# Side-chain changes in an antibody Fv directed at a Bacillales HEAT repeat protein

The binder covers a largely helical surface of a HEAT repeat domain-containing protein from Bacillales, extending to the loop at the C-terminal end of the sequence shown. This surface mixes leucines and phenylalanines with acidic, basic and small polar side chains. The binder is an antibody Fv of 227 residues, made up of a heavy (VH) and a light (VL) variable domain.

Target sequence: MALYGEEFDLIQDTLVKFSNSEDENIRGIAILCYGDLARIYGNIDKNLVLPIVSKGLKDKSSFVKGHSNSALDDIKFFVK

Starting design: VH: EVQLLESGPGLVKPSQTLSLTCTVSGGSVSAEDVIFSWIRQHPGKGLEWIGYIFNSEETNYNPSLKSRVAMSVDTSKNQFSLTLSSVTAADTAVYYCARSEPRKLGKYIWGQGTLVTVSS VL: DIQMTQSPSSLSASVGDRVTIACRASQSALGLVNWYQQKPGKAPKLLIYADSILQSGVPSRFSGSGSGTDFTLTISSVRPEDFATYFCQQMEDGIITFGQGTKVDIK

Computed backbone of the complex, before any changes:
């Protein structure tokens, strides 16, 4: 489990920087990727990810807001 | 444009098994990344989620109903179904089938609803 | 599991009034809710998702907010067509929970 999760943890950590990009496309896609991780692994680091998604839901960009909503929906559905 | 239609008996006696079927048109009951749900509404009251089936195979049920509920898919008829065993008057409700997607949770395509009355 | 409690159970309002409906979750895992409107004889209609994002085609007089376990739906100036029952909804750990509803009557 921990050994499986090392790549998973690195991906989640790497996406943090991209989620703060000034480019709305990069920022939105990074947040959507957290939804994809939830879908693939059935898990995310909630303490790390939920604040990022919540911030994205209030983003100025409708693209980022839309992707944040999609990521949140995936997290709600796939993560137990 | 996907459409859903509930069918089944309008009257069921206490202790019997309630069986309802949802017929899907304009889409496939076995479509990938699709959630099919049963949701009921008691007279003059709120909505109660009964359960869903995801990707025509993974089921999840309301814990308060789990011991009495089963859902299934019939791909040849493009239908999904609900059975609820050991019914009482408390199971009287309008039963809706609904379709959603994981990335669009809460954005249901609803059936028209069917009233089921449980009465002697 | 999460329980959703709405208040009030019903209210009466005149056209033009500001209407506020509260919803409280028993737990604050994800802290976001959807809001639905239901008119007699019809299936529920999604108004607001993720606390505050207005569904396409929904009038801007509807708004939502929330933090923690406390969520609010507001109708800034109620119209005759807003006479309906309103539900909050949350999903957590695969479990979908609706509030018991708030009936808004005109007058």
């Amino acid at each position: 489990m921990a050994l499986y999760g090392e790549e998973f943890d690195l991906i989640q950590d790497t996406l943090v920087k991209f989620s703060n990009s000034e480019d709305e496309n990069i920022r939105g896609i990074a947040i959507l990727c957290y939804g994809d991780l939830a879908r693939i692994y059935g898990n995310i680091d909630k303490n790390l990810v939920l604040p990022i998604v919540s911030k994205g839901l209030k983003d100025k960009s409708s693209f980022v807001k839309g992707h944040s909503n999609s990521a949140l929906d995936d997290i709600k559905f796939f993560v137990k | 444009e996907v459409q859903l239609l509930e069918s089944g008996p309008g009257l069921v006696k206490p202790s019997q098994t309630l069986s309802l079927t949802c017929t899907v048109s304009g889409g496939s009951v076995s479509a990938e990344d699709v959630i099919f749900s049963w949701i009921r509404q008691h007279p003059g009251k709120g909505l109660e989620w009964i359960g869903y089936i995801f990707n025509s195979e993974e089921t999840n049920y309301n814990p308060s109903l789990k011991s009495r509920v089963a859902m299934s898919v019939d791909t040849s008829k493009n239908q999904f179904s609900l059975t609820l065993s050991s019914v009482t008057a408390a199971d009287t409700a309008v039963y809706y089938c609904a379709r959603s997607e994981p990335r669009k949770l809460g954005k249901y395509i609803w059936g028209q609803g069917t009233l089921v009355t449980v009465s002697s | 599991d999460i329980q959703m409690t709405q208040s009030p159970s019903s209210l009466s309002a005149s056209v033009g009034d500001r209407v506020t409906i509260a919803c409280r979750a028993s737990q604050s895992a994800l802290g976001l809710v959807n809001w639905y409107q239901q008119k007699p004889g019809k299936a529920p209609k999604l108004l607001i998702y993720a606390d505050s994002i207005l569904q396409s085609g929904v009038p801007s007089r509807f708004s939502g907010s929330g933090s923690g376990t406390d969520f609010t739906l507001t109708i800034s100036s109620v119209r005759p067509e807003d006479f309906a029952t309103y539900f909050c909804q949350q999903m957590e750990d695969g479990i979908i929970t609706f509030g018991q509803g708030t009936k808004v009557d005109i007058k």

All structures are computed, and so is every verdict on whether a change strengthens, weakens or maintains binding; nothing is measured. Residues are numbered sequentially along each chain, not by an antibody numbering scheme. Each mutant is built on, and compared with, the best design so far, called the incumbent.

In the starting model, VH I35, Y52, F54, P102 and L105 gather around target F77 together with VL M91, and VH F54 and P102 also reach target F78. VH D33 forms a salt bridge with target R39, and VH E58 with target K80. VL L30 and L32 lie against target L50 and L72, respectively.

## 1. VL L30F

Predicted binding after VL L30F is about the same. In CDR-L1, the leucine rests against target L50 and K76. The phenylalanine keeps only the contact with L50, while VL M91 picks up K76. A larger hydrophobic side chain appears to be tolerated here without adding anything, and the starting design remains the incumbent.

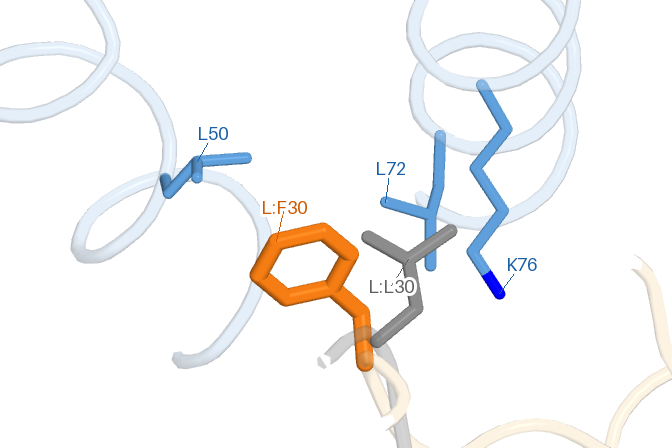
VL L30F near target L50, L72 and K76, with the old binder laid onto the new pose, the old side chain in gray, the new one in orange and target residues in blue. In every panel, a dashed line is a polar contact in that particular model; a bond that most other predictions lack is treated as absent in the text.

## 2. VL L32Y

With VL L32Y, the modelled association with the target seems to hold. This CDR-L1 leucine lies against target L72 and makes a backbone hydrogen bond to target K76. The tyrosine still meets L72 and adds packing and a hydrogen bond with target D73, but the bond to K76 disappears. The gain and the loss may roughly cancel. The change is not kept.

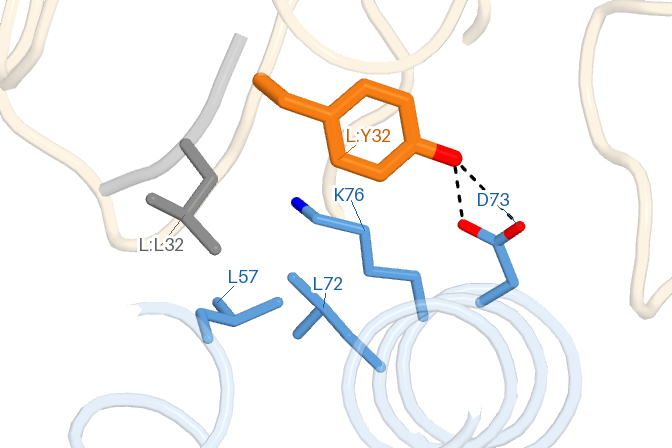
VL L32Y beside target L57, L72, D73 and K76.

## 3. VL A50S

With VL A50S in place, predicted binding rises. The alanine, in CDR-L2, only grazes target N69, whereas the serine forms a hydrogen bond with it. Serine supplies a partner for the asparagine amide with very little extra bulk, which plausibly explains the gain. CDR-L3 also engages target K76, through packing by VL M91 and a bond between the backbones of VL G94 and K76. This mutant becomes the incumbent.

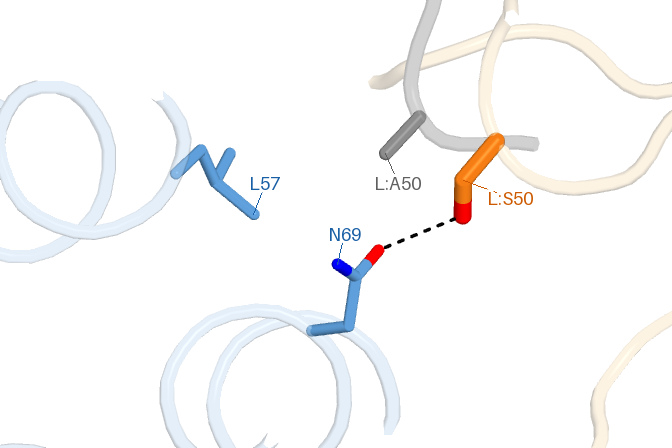
VL A50S with target L57 and N69.

## 4. VL L30E

VL L30E is predicted to lower affinity relative to the incumbent. The leucine now sits against target L50 and S54, and the glutamate finds no lasting contact. VL Y49 gains packing with target N69 but loses a hydrogen bond to target D73, and both VL L32 and M91 lose contacts with target K76. Since phenylalanine is tolerated at this position, the likely problem is a charge facing a mostly nonpolar patch. Leucine stays.

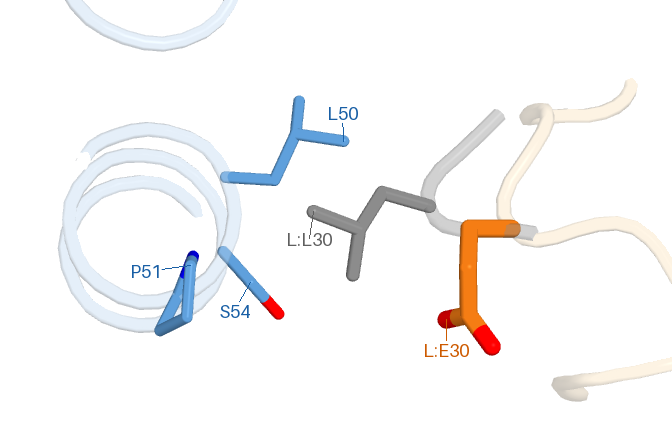
VL L30E with target L50, P51 and S54.

## 5. VH L105S

Binding after VH L105S is predicted to be much stronger. The leucine, in CDR-H3, presses against target D73 and F77, and the serine instead forms a hydrogen bond with D73. A carboxylate is generally better served by a hydroxyl than by a hydrocarbon neighbor, which could account for much of the gain.

The surroundings adjust as well. VH R103 reaches target L32, VL L32 meets target D73, and a backbone hydrogen bond to target K76 comes from VL G31 in place of VL L32. VH P102 leaves target F77, and VL Y49 loses its bond to D73. The new incumbent carries VL A50S + VH L105S.

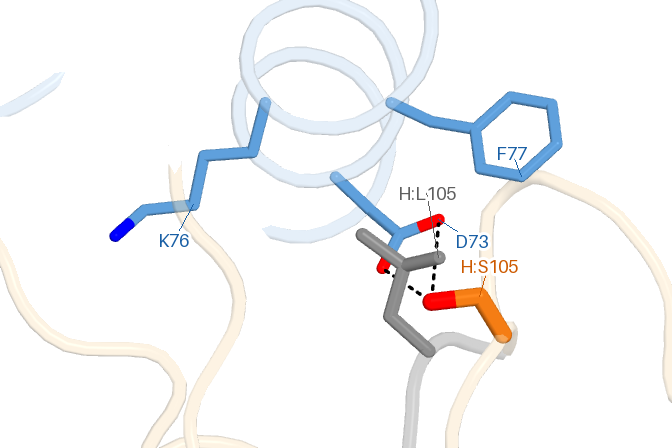
VH L105S among target D73, K76 and F77.

## 6. VL G94Q

With VL G94Q, the computed association seems to deteriorate sharply. The backbone of this CDR-L3 glycine is hydrogen bonded to that of target K76. The glutamine instead bonds to the backbone of target F77 and leans against target K80. VH P102 regains F77, but the VH S105 bond to target D73, the VL D93 salt bridge with target K46 and the VH N60 contact with K80 all disappear. Glycine probably permits a close approach that a side chain disturbs, and it is retained.

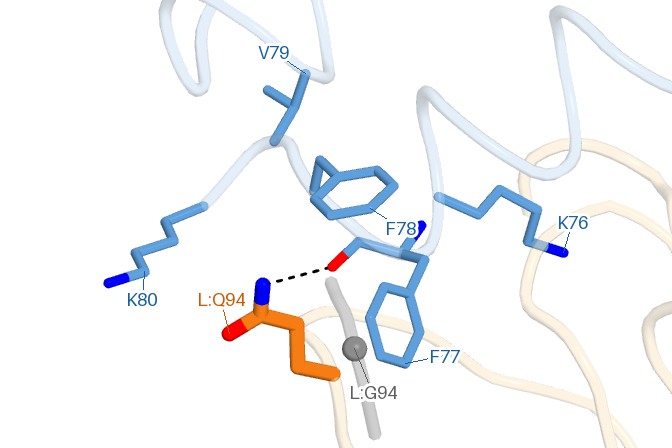
VL G94Q beside target K76, F77, F78, V79 and K80.

## 7. VL L32P

With VL L32P in place, predicted binding falls steeply. The leucine contacts target L72, D73 and K76, and the proline keeps L72 and K76. VH P102 again reaches target F77, but VH S105 now touches D73 without a hydrogen bond, and VL M91 loses its backbone bond to K76. Proline restricts the main chain and lacks an amide hydrogen, so it may distort CDR-L1 in a way that tyrosine does not. The incumbent stands.

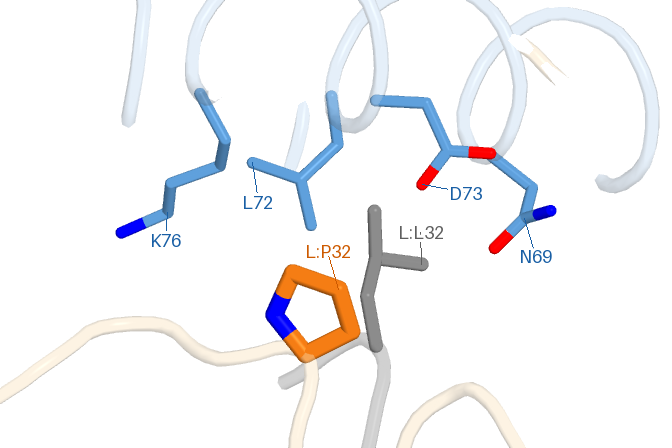
VL L32P with target N69, L72, D73 and K76.

## 8. VH Y52N

Predicted affinity with VH Y52N is far below that of the incumbent. In CDR-H2, the tyrosine lies against target F77 and forms a hydrogen bond with target K80. The mutant cannot be placed reliably on the target, so its contacts are unknown. Asparagine is shorter and has no ring, and it presumably cannot both cover the phenylalanine and reach the lysine. Tyrosine stays.

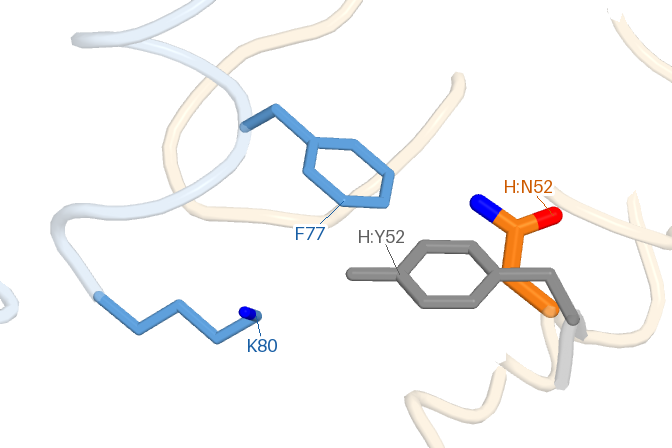
VH Y52N with target F77 and K80, the mutant laid onto the earlier design's pose.

## 9. VL S50R

Modelled binding after VL S50R is weaker. The arginine replaces the hydrogen bond to target N69 with simple packing and forms a salt bridge with target D73. VH S105 loses its own bond to D73, and VH R103 leaves target L32, although VH P102 gains target F77. The long side chain may compete for an aspartate that already has a good partner, so a new salt bridge need not be a net gain. The change is dropped.

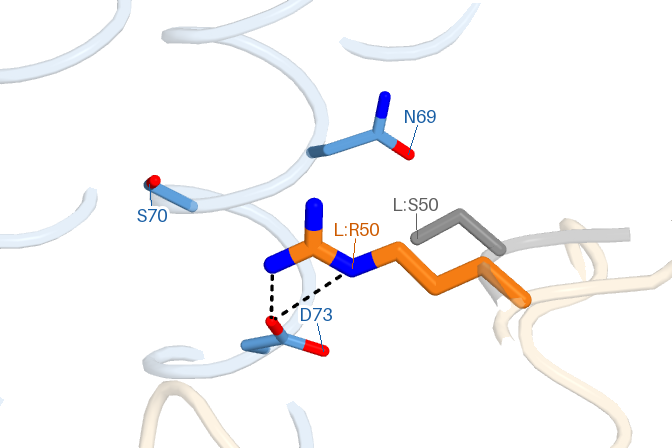
VL S50R with target N69, S70 and D73.

## 10. VL S50T

With VL S50T, the predicted association seems to worsen. The threonine preserves the hydrogen bond to target N69 and adds packing against it. Elsewhere, VH N60 loses target K80 and VL G31 loses its backbone bond to target K76. The local contacts do not explain the decline, though the extra methyl group may shift the fit. Serine remains, having outperformed alanine, arginine and threonine.

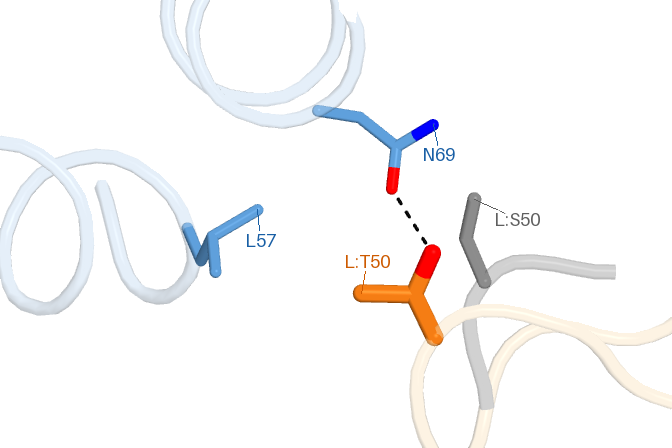
VL S50T with target L57 and N69.

## 11. VH N55Q + VL L30D

With VH N55Q + VL L30D in place, computed binding falls a long way. In the incumbent, VH N55 of CDR-H2 only brushes target R39, while VL L30 fits against target L50, S54 and L72. The mutant yields no trustworthy model of the complex. An aspartate on that largely nonpolar patch is a reasonable suspect, given the result with glutamate, but the effects of the two changes cannot be separated. Neither is kept.

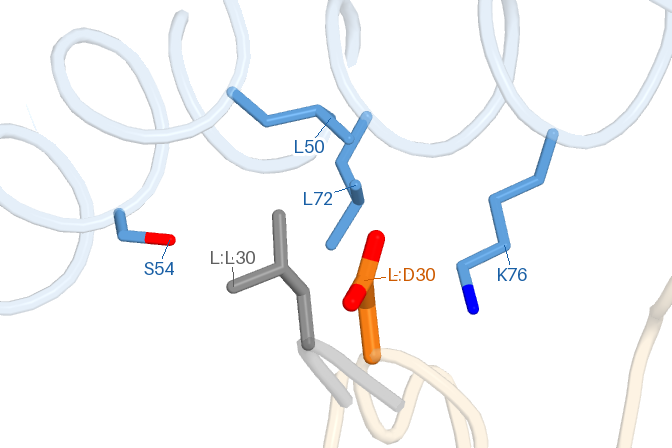
VL L30D with target L50, S54, L72 and K76.

## 12. VH P102L + VL G31I

VH P102L + VL G31I is predicted to improve affinity over the incumbent. In CDR-H3, the proline contacts only target F78, whereas the leucine spans F77 and F78, a good match for a flexible hydrophobic side chain. In CDR-L1, the isoleucine gives up the glycine's backbone bond to target K76 and makes only marginal contact.

VL L30 takes over the backbone bond to K76, and both VL L30 and L32 reach target L57. VL L32 leaves target D73 and K76, and VL M91 loses its backbone bond to K76. The gain could come from fuller cover of the phenylalanines, from the resettled CDR-L1, or from both. The two changes enter the incumbent together.

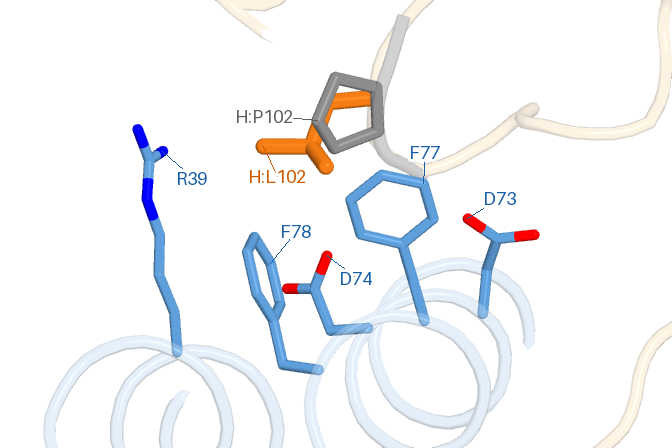
VH P102L with target R39, D73, D74, F77 and F78.

## 13. VL E92L

Predicted binding after VL E92L is weaker. This CDR-L3 glutamate forms salt bridges with target K46 and K76, while the leucine scarcely reaches K76. VL L30 also shifts from target L57 to L50 and loses its backbone bond to K76, although VL D93 gains one. Removing the negative charge from between the lysines is the likely cost. Glutamate stays.

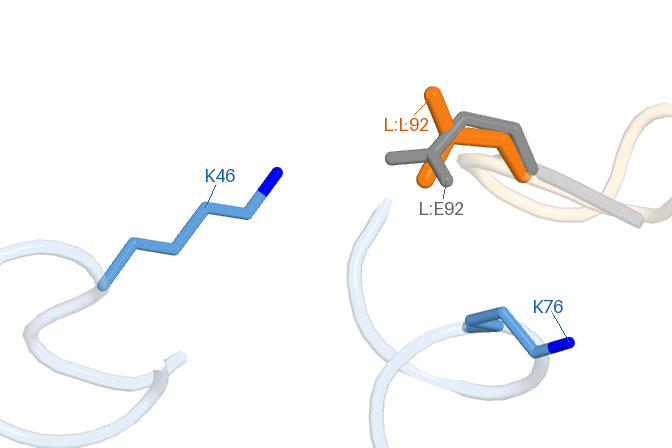
VL E92L with target K46 and K76.

## 14. VL D93G

With VL D93G, the computed association seems to hold. The aspartate, next along CDR-L3, forms a salt bridge with target K46, and the glycine trades this for a main-chain hydrogen bond with target K76. The new bond may compensate, or the charge may matter little while VL E92 is present. The incumbent is unchanged.

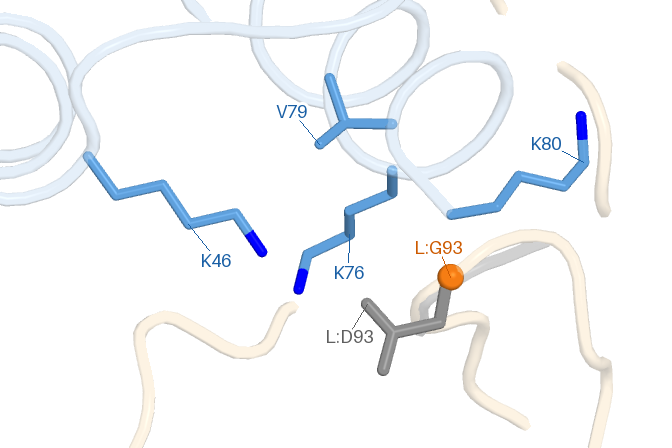
VL D93G with target K46, K76, V79 and K80.

## 15. VH L102R

With VH L102R in place, predicted binding stays about level. The leucine covers target F77 and F78. The arginine keeps F78, lies along target R39 and D74, and forms salt bridges with target D36 and D74. In exchange, F77 is released from this position, VH R103 loses its packing with D74, and VL E92 loses its bridge to target K46. The site borders both aromatic and acidic residues and appears to accept either chemistry. Leucine is kept.

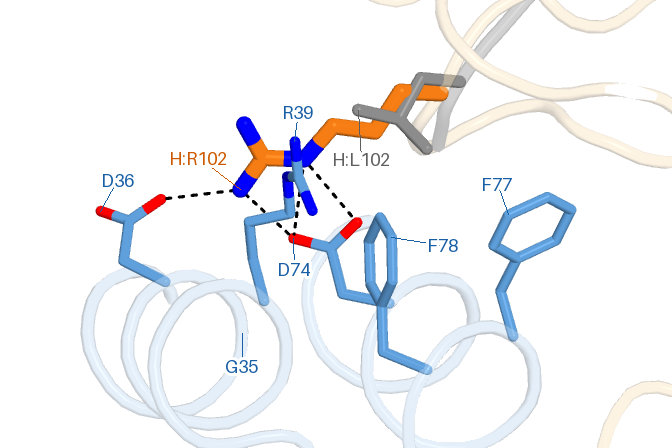
VH L102R with target G35, D36, R39, D74, F77 and F78.

## 16. VL G94Y

Predicted affinity with VL G94Y is greatly diminished relative to the incumbent. The tyrosine abandons the glycine's backbone bond with target K76, lies against target D73 and F77, and forms a hydrogen bond with D73. Meanwhile, VH I35, F54 and N60 lose their contacts with target F77, F78 and K80, respectively. As with glutamine, the added side chain seems to disrupt more than it contributes. Glycine stays.

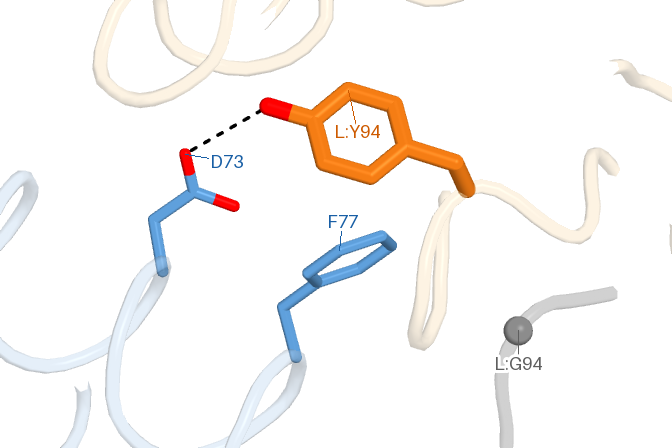
VL G94Y with target D73 and F77, the old binder laid onto the new pose.

## 17. VL L32I

Modelled binding after VL L32I is essentially the same. Leucine and isoleucine both rest against target L57 and L72, so the different branching appears to matter little. The change is not carried forward.

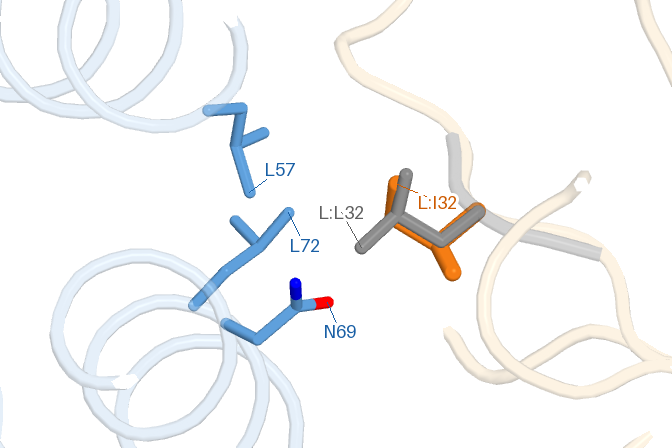
VL L32I with target L57, N69 and L72.

## The final design

The best design is mutant 12, which carries VH P102L + VH L105S + VL G31I + VL A50S. It is predicted to bind far better than the starting design, and its interface is modelled with confidence.

Final design: VH: EVQLLESGPGLVKPSQTLSLTCTVSGGSVSAEDVIFSWIRQHPGKGLEWIGYIFNSEETNYNPSLKSRVAMSVDTSKNQFSLTLSSVTAADTAVYYCARSELRKSGKYIWGQGTLVTVSS VL: DIQMTQSPSSLSASVGDRVTIACRASQSALILVNWYQQKPGKAPKLLIYSDSILQSGVPSRFSGSGSGTDFTLTISSVRPEDFATYFCQQMEDGIITFGQGTKVDIK

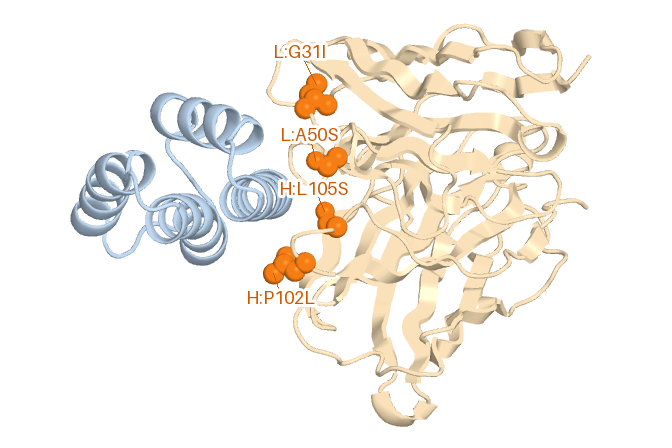
The whole final complex, with the target in pale blue, the binder in pale orange and the side chains that differ from the start as orange spheres.

## What the predictions favor on this target

The predictions favor aromatic and aliphatic cover for target F77 and F78, supplied by VH I35, Y52, F54 and L102 and by VL M91. The tyrosine at VH 52 appears especially important, whereas VH 102 also accepts an arginine that reaches the nearby aspartates. On the patch around target L57 and L72, hydrophobic side chains suit VL 30 and 32, with some freedom of size and shape.

The polar sites favor small hydroxyl side chains: serine at VH 105 for target D73, and serine at VL 50 for target N69. Target K76 favors a glutamate at VL 92, which also reaches target K46, and a close backbone approach by glycine at VL 94. The charge at VL 93 appears dispensable. The final model also pairs VH D33 with target R39, VH E58 with target K80, and VH R103 with target D36 and D74, although no mutant tests these positions.

The changes to avoid are an acidic residue at VL 30, proline at VL 32, anything larger than serine at VL 50, loss of the charge at VL 92, a bulky side chain at VL 94 and loss of the ring at VH 52. A new salt bridge or hydrogen bond is not enough in itself, since several mutants that gain one give up established contacts and are predicted to bind less well.